Scientist: This site on a UspA domain-containing protein from Candidatus Bathyarchaeota archaeon poses a mixed chemical problem: a binder must satisfy the backbone hydrogen bonds of an exposed strand, cover the nonpolar side chains beside it, and accommodate polar groups around the rim.

The target sequence is: MDMYNTILALTDGSEPSNHALEHAAITAEKWGSKLSIITIVTPPPKIYTNVGGFSNDYNEDYEKAIMSYHLSVLEAAKNTIKEKHPDVKVTTQIKKGNTVQNILEASEAKDVDLVFIGGRGLSGLTGCFLGSVSNQIVNHCTKPIMVVK

The starting minibinder, 75 residues long, is: MSPYKVVKELDIGEMHVIVEVSKKDPEIYRVIVQDPDYPEPALYYPFNPEAKTEEEAIEKGVKLAVKLVEIFKAN

Backbone model:
């Protein structure tokens, strides 16, 4: 690709991911790119209750809470970028499942030319240069990646 | 252990540049651009040099790195 048409950025609400998102927005503003913000929802394990087995109400409430959290993270990120970088066109994506797999799949879209990720926030490992999730993405992605530490 | 092997390191302007080749697929290389002093963006840029020799692939990687550093600085 000759230009950065779409910049993809991962957010999980963590400080490192918010820092990476700030860099992605600045870059999108400089190059006139669209910014696509993605978050990944990991499905919760199934939980049995004292009322005799698997409870749809309990698991449904938990899934709603996790989904609501991730939606709030995306909305906060979008609002912050609109306030600071009003000329940047922002879209959002929410995906369910494995973080590495979903980010790699999202990066394969033809118009995605650059990916931004945080170096530590995705895995939570203190003291590592890259978290295990970030390291896997960096080593398997076919698109350029900016890792913001 | 990295799935890439370092084949060249150099500085271009204020940036540190590393060229690496994939251990799994020797046709695939990447350029890494880092600012050792401020702030921590590190760019990882995979490419296929379509080169007949490792020396040619490294040369193409260095030429790519010059462009990446210029784009990074200008933006």
């Amino acid at each position: 690709m000759d230009m950065y048409n779409t910049i993809l950025a991962l957010t999980d609400g963590s400080e490192p991911s918010n820092h990476a998102l700030e860099h992605a927005a600045i870059t999108a503003e400089k190059w006139g790119s669209k910014l696509s913000i993605i978050t990944i929802v990991t499905p919760p394990p199934k939980i049995y209750t004292n009322v005799g087995g698997f409870s749809n109400d309990y698991n449904e409430d938990y899934e709603k809470a996790i989904m609501s959290y991730h939606l709030s993270v995306l909305e906060a990120a979008k609002n912050t970028i609109k306030e600071k970088h009003p000329d940047v066109k922002v879209t959002t994506q929410i995906k369910k499942g494995n973080t590495v797999q979903n980010i790699l799949e999202a990066s394969e879209a033809k118009d995605v030319d650059l990916v931004f990720i945080g170096g530590r926030g995705l895995s939570g490992l203190t003291g590592c240069f890259l978290g295990s999730v970030s390291n896997q993405i960096v080593n398997h992605c076919t698109k350029p990646i900016m890792v913001v530490k | 252990m990295s799935p890439y092997k370092v084949v060249k390191e150099l500085d271009i302007g204020e940036m540190h540049v590393i060229v690496e080749v994939s251990k799994k697929d020797p046709e695939i290389y990447r350029v890494i651009v880092q600012d050792p002093d401020y702030p921590e963006p590190a760019l990882y840029y995979p490419f296929n040099p379509e080169a007949k020799t490792e020396e040619e692939a490294i040369e193409k990687g260095v030429k790519l790195a010059v462009k990446l550093v210029e784009i990074f600085k200008a933006n």

How do they meet?

Colleague: All the structures and outcomes here are computed rather than measured, so real binding may differ. The binder's fourth strand pairs with the target's strand, through backbone hydrogen bonds from binder Ala42 and Tyr44 to target Val147 and Ile145. Binder Pro41, Leu43 and Phe72 gather around target Met146.

Scientist: What happens on that fourth strand if we change leucine 43 to isoleucine?

Colleague: The variant ranks about level with the start, which remains the parent sequence, the one we build on. Both side chains rest against target Met146, so moving the branch point seems to matter little here.

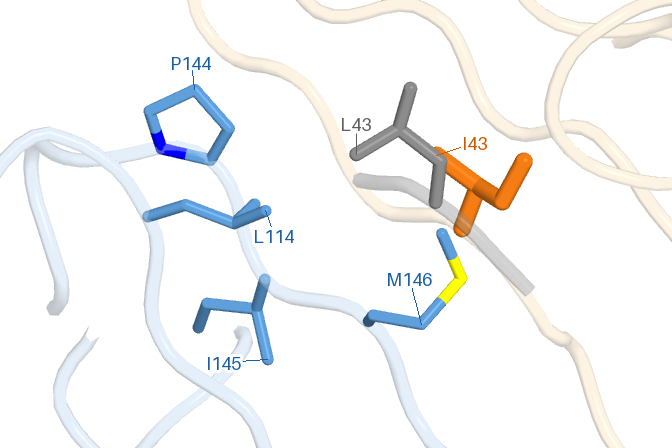
Leucine 43 to isoleucine, with the old side chain gray, the new one orange, and target Leu114, Pro144, Ile145 and Met146 blue. Each close-up shows one of several predicted models, with close polar atoms joined by dashes; the description keeps to bonds found in a majority of the models.

Scientist: And proline 46 to arginine, further along the strand?

Colleague: That comes out ahead in the prediction and joins the parent sequence. Proline lies against target Thr142 and Lys143, whereas arginine hydrogen bonds to the backbone of target Asn139 and touches His140. Binder Leu43 also gains contact with target Pro144 and Ile145, and binder Tyr45 with target Lys143. Replacing a rigid ring with a long hydrogen bond donor may help the whole strand settle.

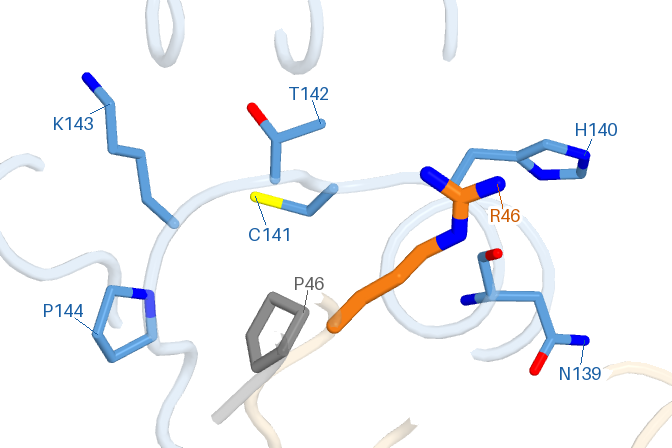
Proline 46 to arginine, beside the target stretch from Asn139 to Pro144.

Scientist: In the binder's helix, what about isoleucine 71 to phenylalanine?

Colleague: It ranks far lower. Isoleucine nestles against target Tyr4, Trp31 and Leu114, while the variant cannot be placed on the target with confidence. The larger, rigid ring may not fit that nonpolar patch.

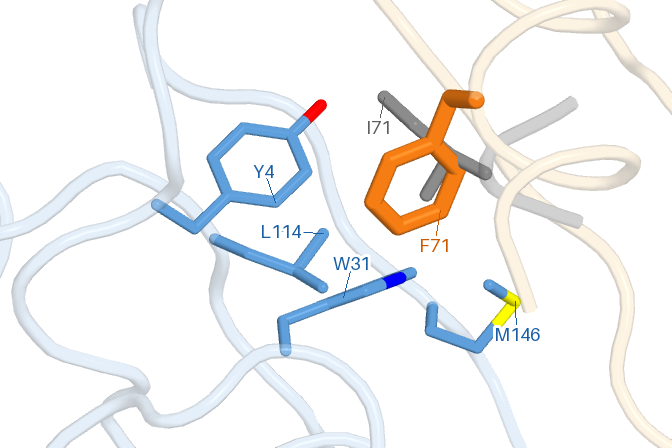
Isoleucine 71 to phenylalanine, near target Tyr4, Trp31 and Leu114.

Scientist: Suppose we combine alanine 42 to proline with alanine 74 to proline?

Colleague: The pair is predicted to destabilize the complex greatly, and no reliable arrangement emerges. Binder Ala42 pairs with the backbone of target Val147, and binder Ala74, in the helix, touches target Trp31. Proline lacks an amide hydrogen and can disrupt both strands and helices, so either mutation could be responsible.

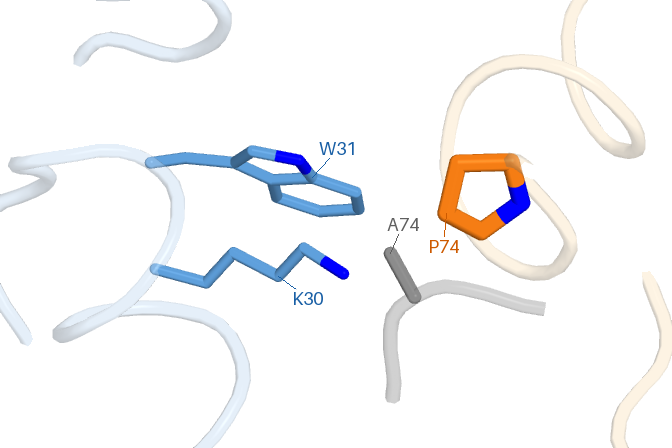
Alanine 74 to proline, overlaid on the parent's pose near target Lys30 and Trp31.

Scientist: How does arginine 30 to asparagine fare, on the binder's third strand?

Colleague: It falls behind in the prediction. Arginine hydrogen bonds to target Asn139, but asparagine makes no lasting contact, probably because it is too short to reach.

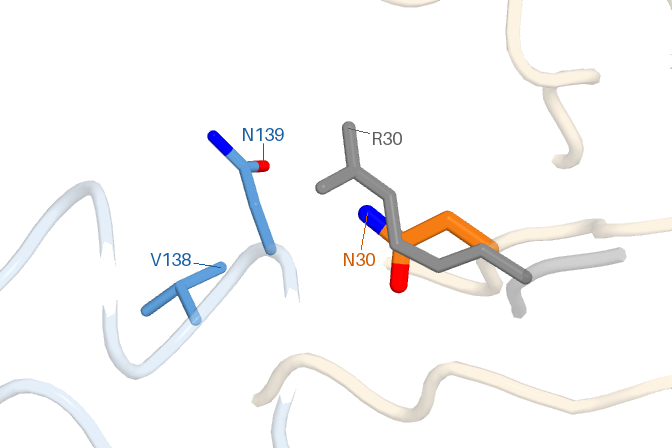
Arginine 30 to asparagine, with target Val138 and Asn139.

Scientist: What about arginine 46 to tyrosine together with isoleucine 71 to leucine?

Colleague: That variant ranks much lower, and its placement is uncertain. It gives up the arginine that bonds to the backbone of target Asn139 and reshapes the side chain facing target Tyr4, Trp31 and Leu114. The two costs cannot be separated.

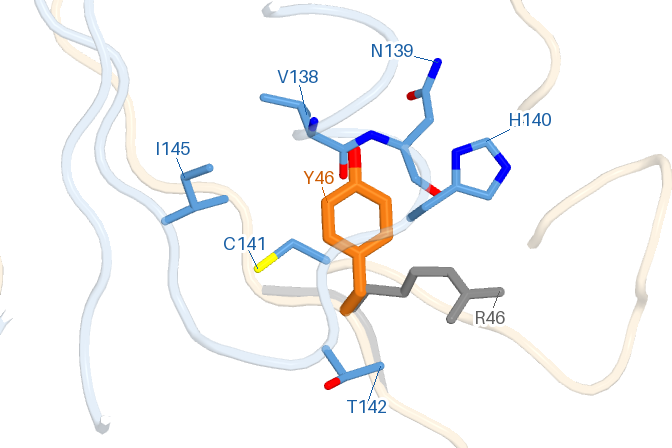
Arginine 46 to tyrosine, overlaid on the parent's pose near target Asn139 and His140.

Scientist: And glutamate 27 to aspartate, arginine 30 to lysine and isoleucine 71 to leucine?

Colleague: Together they rank lower. Binder position 27, in a loop, has no steady contact either way, and the lysine keeps the hydrogen bond to target Asn139. Binder Leu71 retains target Leu114 but loses Tyr4 and Trp31, while binder Leu68 loses target Pro144. Thinner helix packing is a plausible cause, though no mutation is isolated.

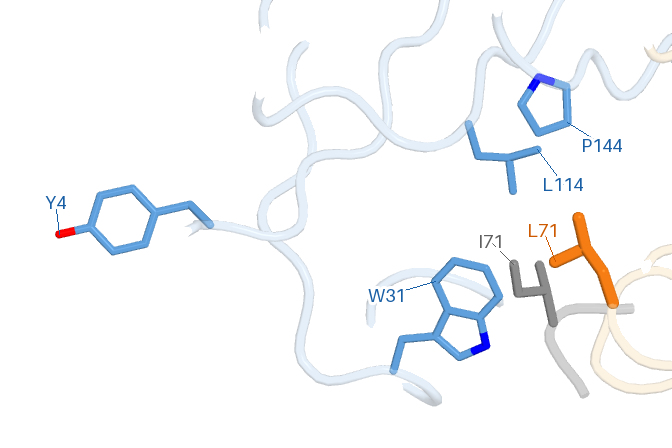
Isoleucine 71 to leucine, with target Tyr4, Trp31, Leu114 and Pro144.

Scientist: On the fourth strand, what do tyrosine 45 to leucine and arginine 46 to leucine do?

Colleague: They are predicted to destabilize the complex. Binder Leu45 keeps the tyrosine's contacts with target Lys143 and Pro144. Binder Leu46 still touches target His140, but its side chain cannot hydrogen bond to Asn139. That loss may outweigh a new contact between binder Asn75 and target His23.

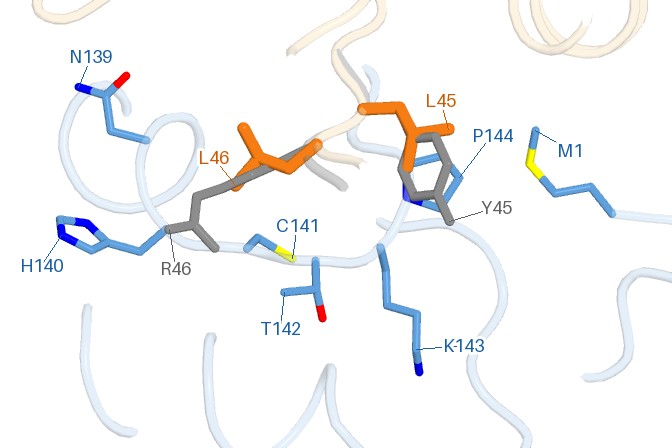
Tyrosine 45 to leucine and arginine 46 to leucine, along target Asn139 to Pro144.

Scientist: What does isoleucine 71 to lysine give?

Colleague: A variant far behind in the prediction, with no dependable docking position. Placing a charge among target Tyr4, Trp31 and Leu114, where isoleucine sits, is probably costly because the charge must shed water.

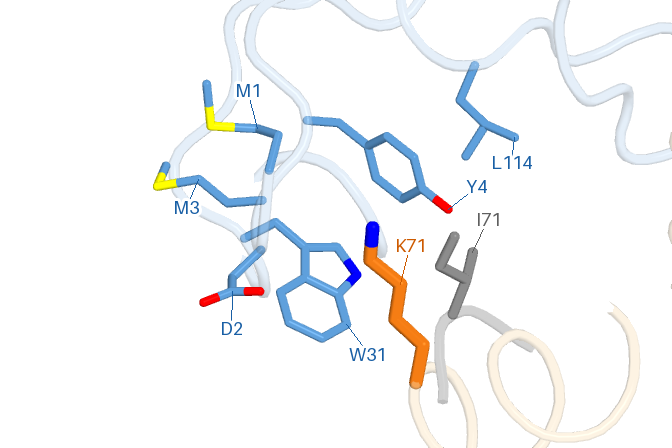
Isoleucine 71 to lysine, near target Asp2, Tyr4, Trp31 and Leu114.

Scientist: And leucine 43 to arginine?

Colleague: This ranks far lower, and the complex is left poorly defined. Leucine covers target Pro144, Ile145 and Met146, a nonpolar stretch that likely offers a charged group little compensation.

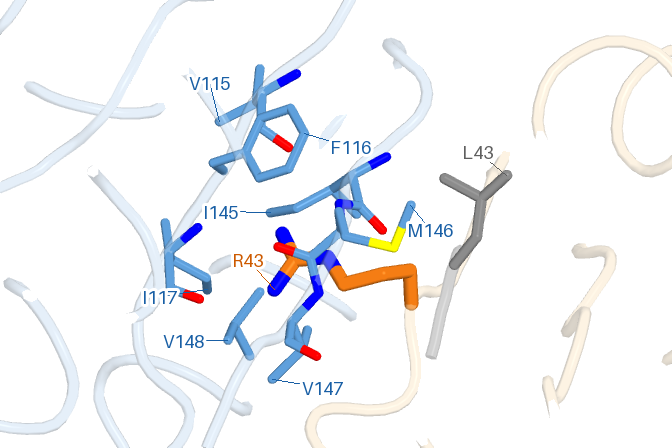
Leucine 43 to arginine, overlaid on the parent's pose near target Phe116, Ile145 and Met146.

Scientist: How about valine 21 to glutamine with leucine 43 to phenylalanine?

Colleague: This comes out far ahead in the prediction, and both mutations enter the parent sequence. Phenylalanine covers target Pro144, Ile145 and Met146 as leucine does, and binder position 21, on the second strand, makes no persistent contact before or after. The binder shifts, however: its Ile28 meets target Asn139, and its Tyr38 touches and hydrogen bonds to target His23. Binder Arg30, Pro41 and Tyr45 release target Asn139, Val148 and Lys143, respectively. The new seating may explain the gain, but neither mutation can take sole credit.

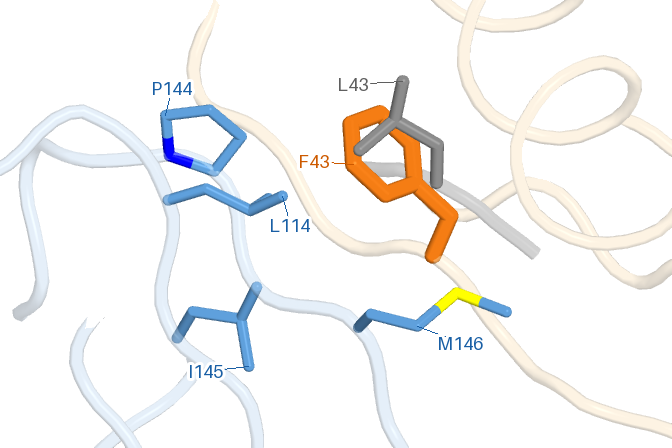
Leucine 43 to phenylalanine, with target Leu114, Pro144, Ile145 and Met146.

Scientist: What if we change the binder's tyrosine 4 to arginine and arginine 46 to valine?

Colleague: The variant ranks much lower and sits differently on the target. On the first strand, tyrosine grazes target Val138 and Asn139, and its replacement grazes only Asn139. Binder Val46 merely brushes target Pro144 and Ile145. Losing the hydrogen bond from position 46 to the target's Asn139 backbone may contribute.

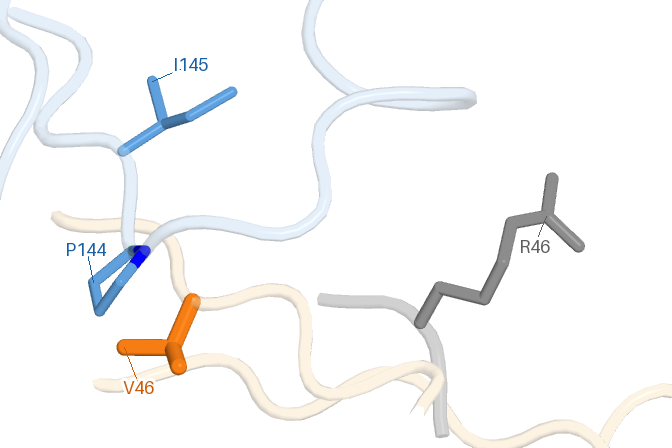
Arginine 46 to valine, with the old binder overlaid on the new pose near target Pro144 and Ile145.

Scientist: And phenylalanine 43 to isoleucine with leucine 64 to methionine?

Colleague: They are predicted to destabilize the complex strongly. Binder Ile43 keeps target Met146 but loses Pro144 and Ile145, and in the helix, binder Met64 keeps target Tyr4 but loses Trp31. The binder shifts, its Leu68 leaving target Thr27 and Trp31 and its Ile28 leaving target Asn139. Since isoleucine matches leucine at position 43 in the starting design, the helix change is a suspect, but the background now differs.

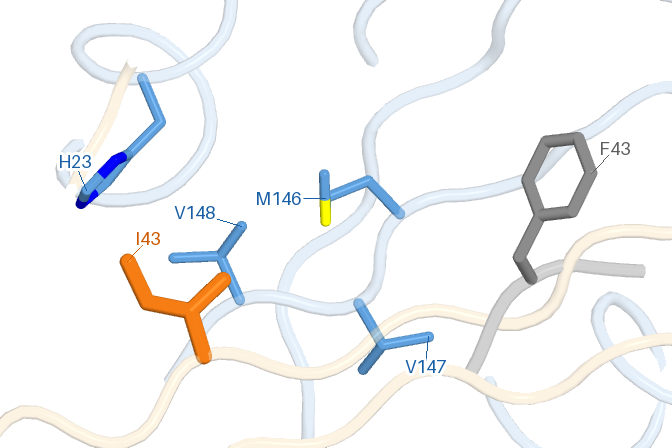
Phenylalanine 43 to isoleucine, with the old binder overlaid on the new pose near target His23 and Met146.

Scientist: What about phenylalanine 47 to methionine, in the loop after the fourth strand?

Colleague: It lands far behind in the prediction, without a trustworthy placement. Binder Phe47 has no steady target contact, so the interface doesn't explain this. The ring may support the binder's own fold.

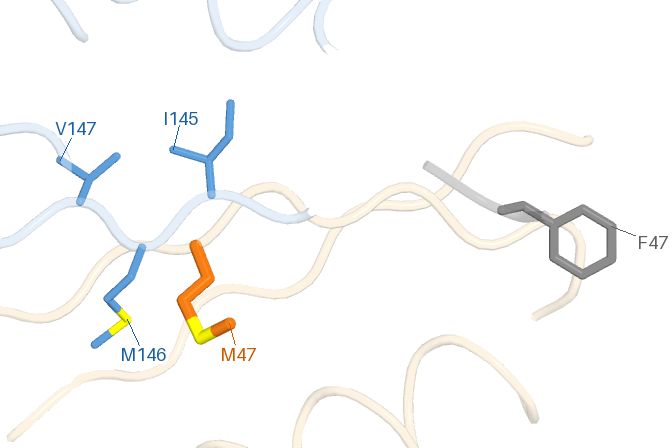
Phenylalanine 47 to methionine, overlaid on the parent's pose with target Ile145, Met146 and Val147.

Scientist: Suppose we combine phenylalanine 43 to leucine, alanine 51 to glutamate and lysine 67 to glutamate?

Colleague: That ranks higher and becomes the parent sequence. The contacts don't show why. Binder Leu43 keeps target Met146 while losing Pro144 and Ile145, binder loop position 51 remains without a stable contact, and binder helix position 67 touches target Trp31 either way. The added negative charge might help, but no mutation is tested alone.

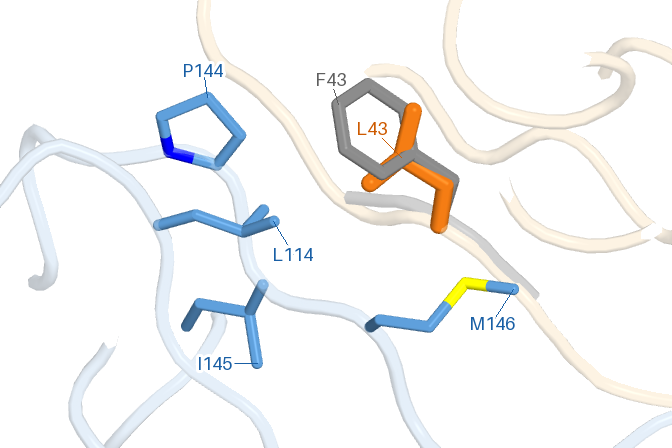
Phenylalanine 43 to leucine, with target Leu114, Pro144, Ile145 and Met146.

Scientist: In the helix, how do lysine 60 to isoleucine and leucine 68 to tyrosine fare?

Colleague: They rank far lower. Binder position 60 loses a faint contact with target Asp2. Binder Leu68 fits against target Thr27, Trp31, Leu114 and Met146, whereas tyrosine lies against Phe116 and Met146; both hydrogen bond to target His23. The binder shifts, and its Ile71 and Asn75 lose target Ile26. The bulkier ring may displace the helix, though the paired mutation could contribute.

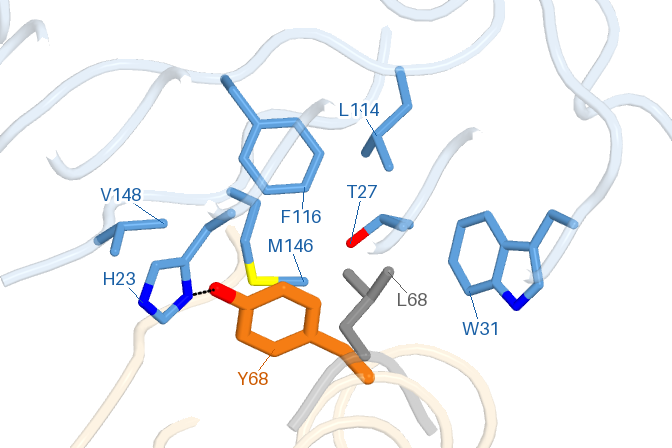
Leucine 68 to tyrosine, among target His23, Thr27, Trp31, Phe116 and Met146.

Scientist: And valine 69 to serine, next door?

Colleague: It comes out far behind in the prediction. Valine only skims target Met146, and serine makes no lasting contact. Elsewhere, binder Ile28 and Arg46 lose target Asn139, which binder Pro3 and Tyr4 take up, and binder Tyr44 loses target Leu130. Such distant changes suggest that valine helps hold the binder's helix and sheet in position.

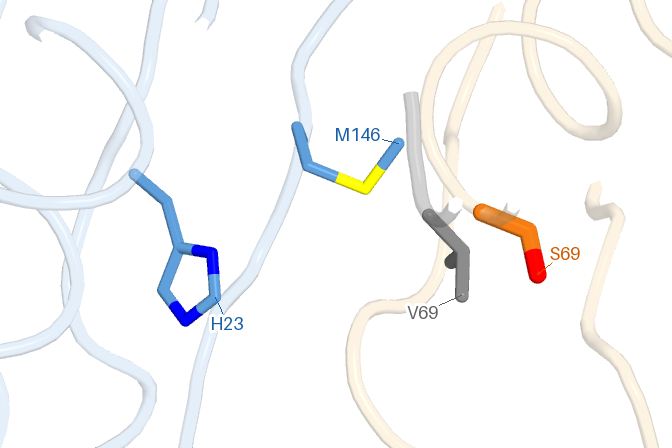
Valine 69 to serine, with target His23 and Met146.

Scientist: Which design ranks highest overall?

Colleague: The one carrying valine 21 to glutamine, proline 46 to arginine, alanine 51 to glutamate and lysine 67 to glutamate, with position 43 back at leucine. It ranks far higher than the start, and its interface is predicted with confidence.

Its sequence is: MSPYKVVKELDIGEMHVIVEQSKKDPEIYRVIVQDPDYPEPALYYRFNPEEKTEEEAIEKGVKLAVELVEIFKAN

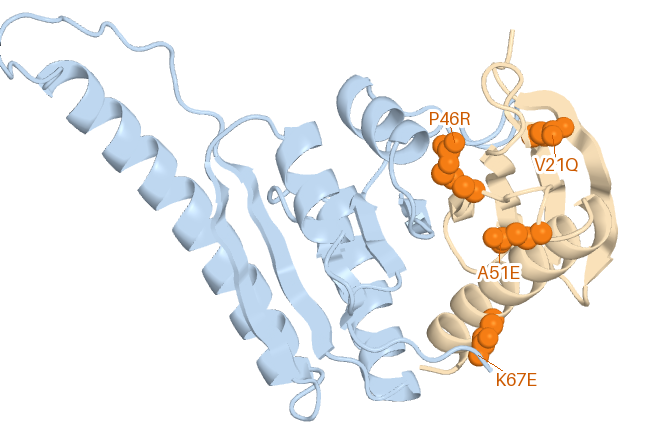
The whole final complex, with the target pale blue, the binder pale orange, and side chains that differ from the start as orange spheres.

Scientist: So what does this target want from a binder?

Colleague: The predictions favor a paired strand alongside a closely fitted helix. On the strand, binder Ala42 and Tyr44 supply backbone hydrogen bonds to target Val147 and Ile145. Binder position 43 suits a nonpolar side chain, such as leucine or phenylalanine, over target Met146, and position 46 does best with arginine reaching the backbone of target Asn139. At the rim, binder Tyr38 hydrogen bonds to target His23, and binder Arg30 to the backbone of target Cys128.

On the helix, the favored designs keep aliphatic Leu64, Leu68 and Ile71 around the target's Trp31. The predictions argue against positive charge at binder positions 43 and 71, phenylalanine at 71 and a short side chain at 30. Less certainly, they disfavor tyrosine at 68 and proline in the pairing strand or helix. They also favor keeping binder Phe47 and Val69, which matter despite having little or no contact with the target.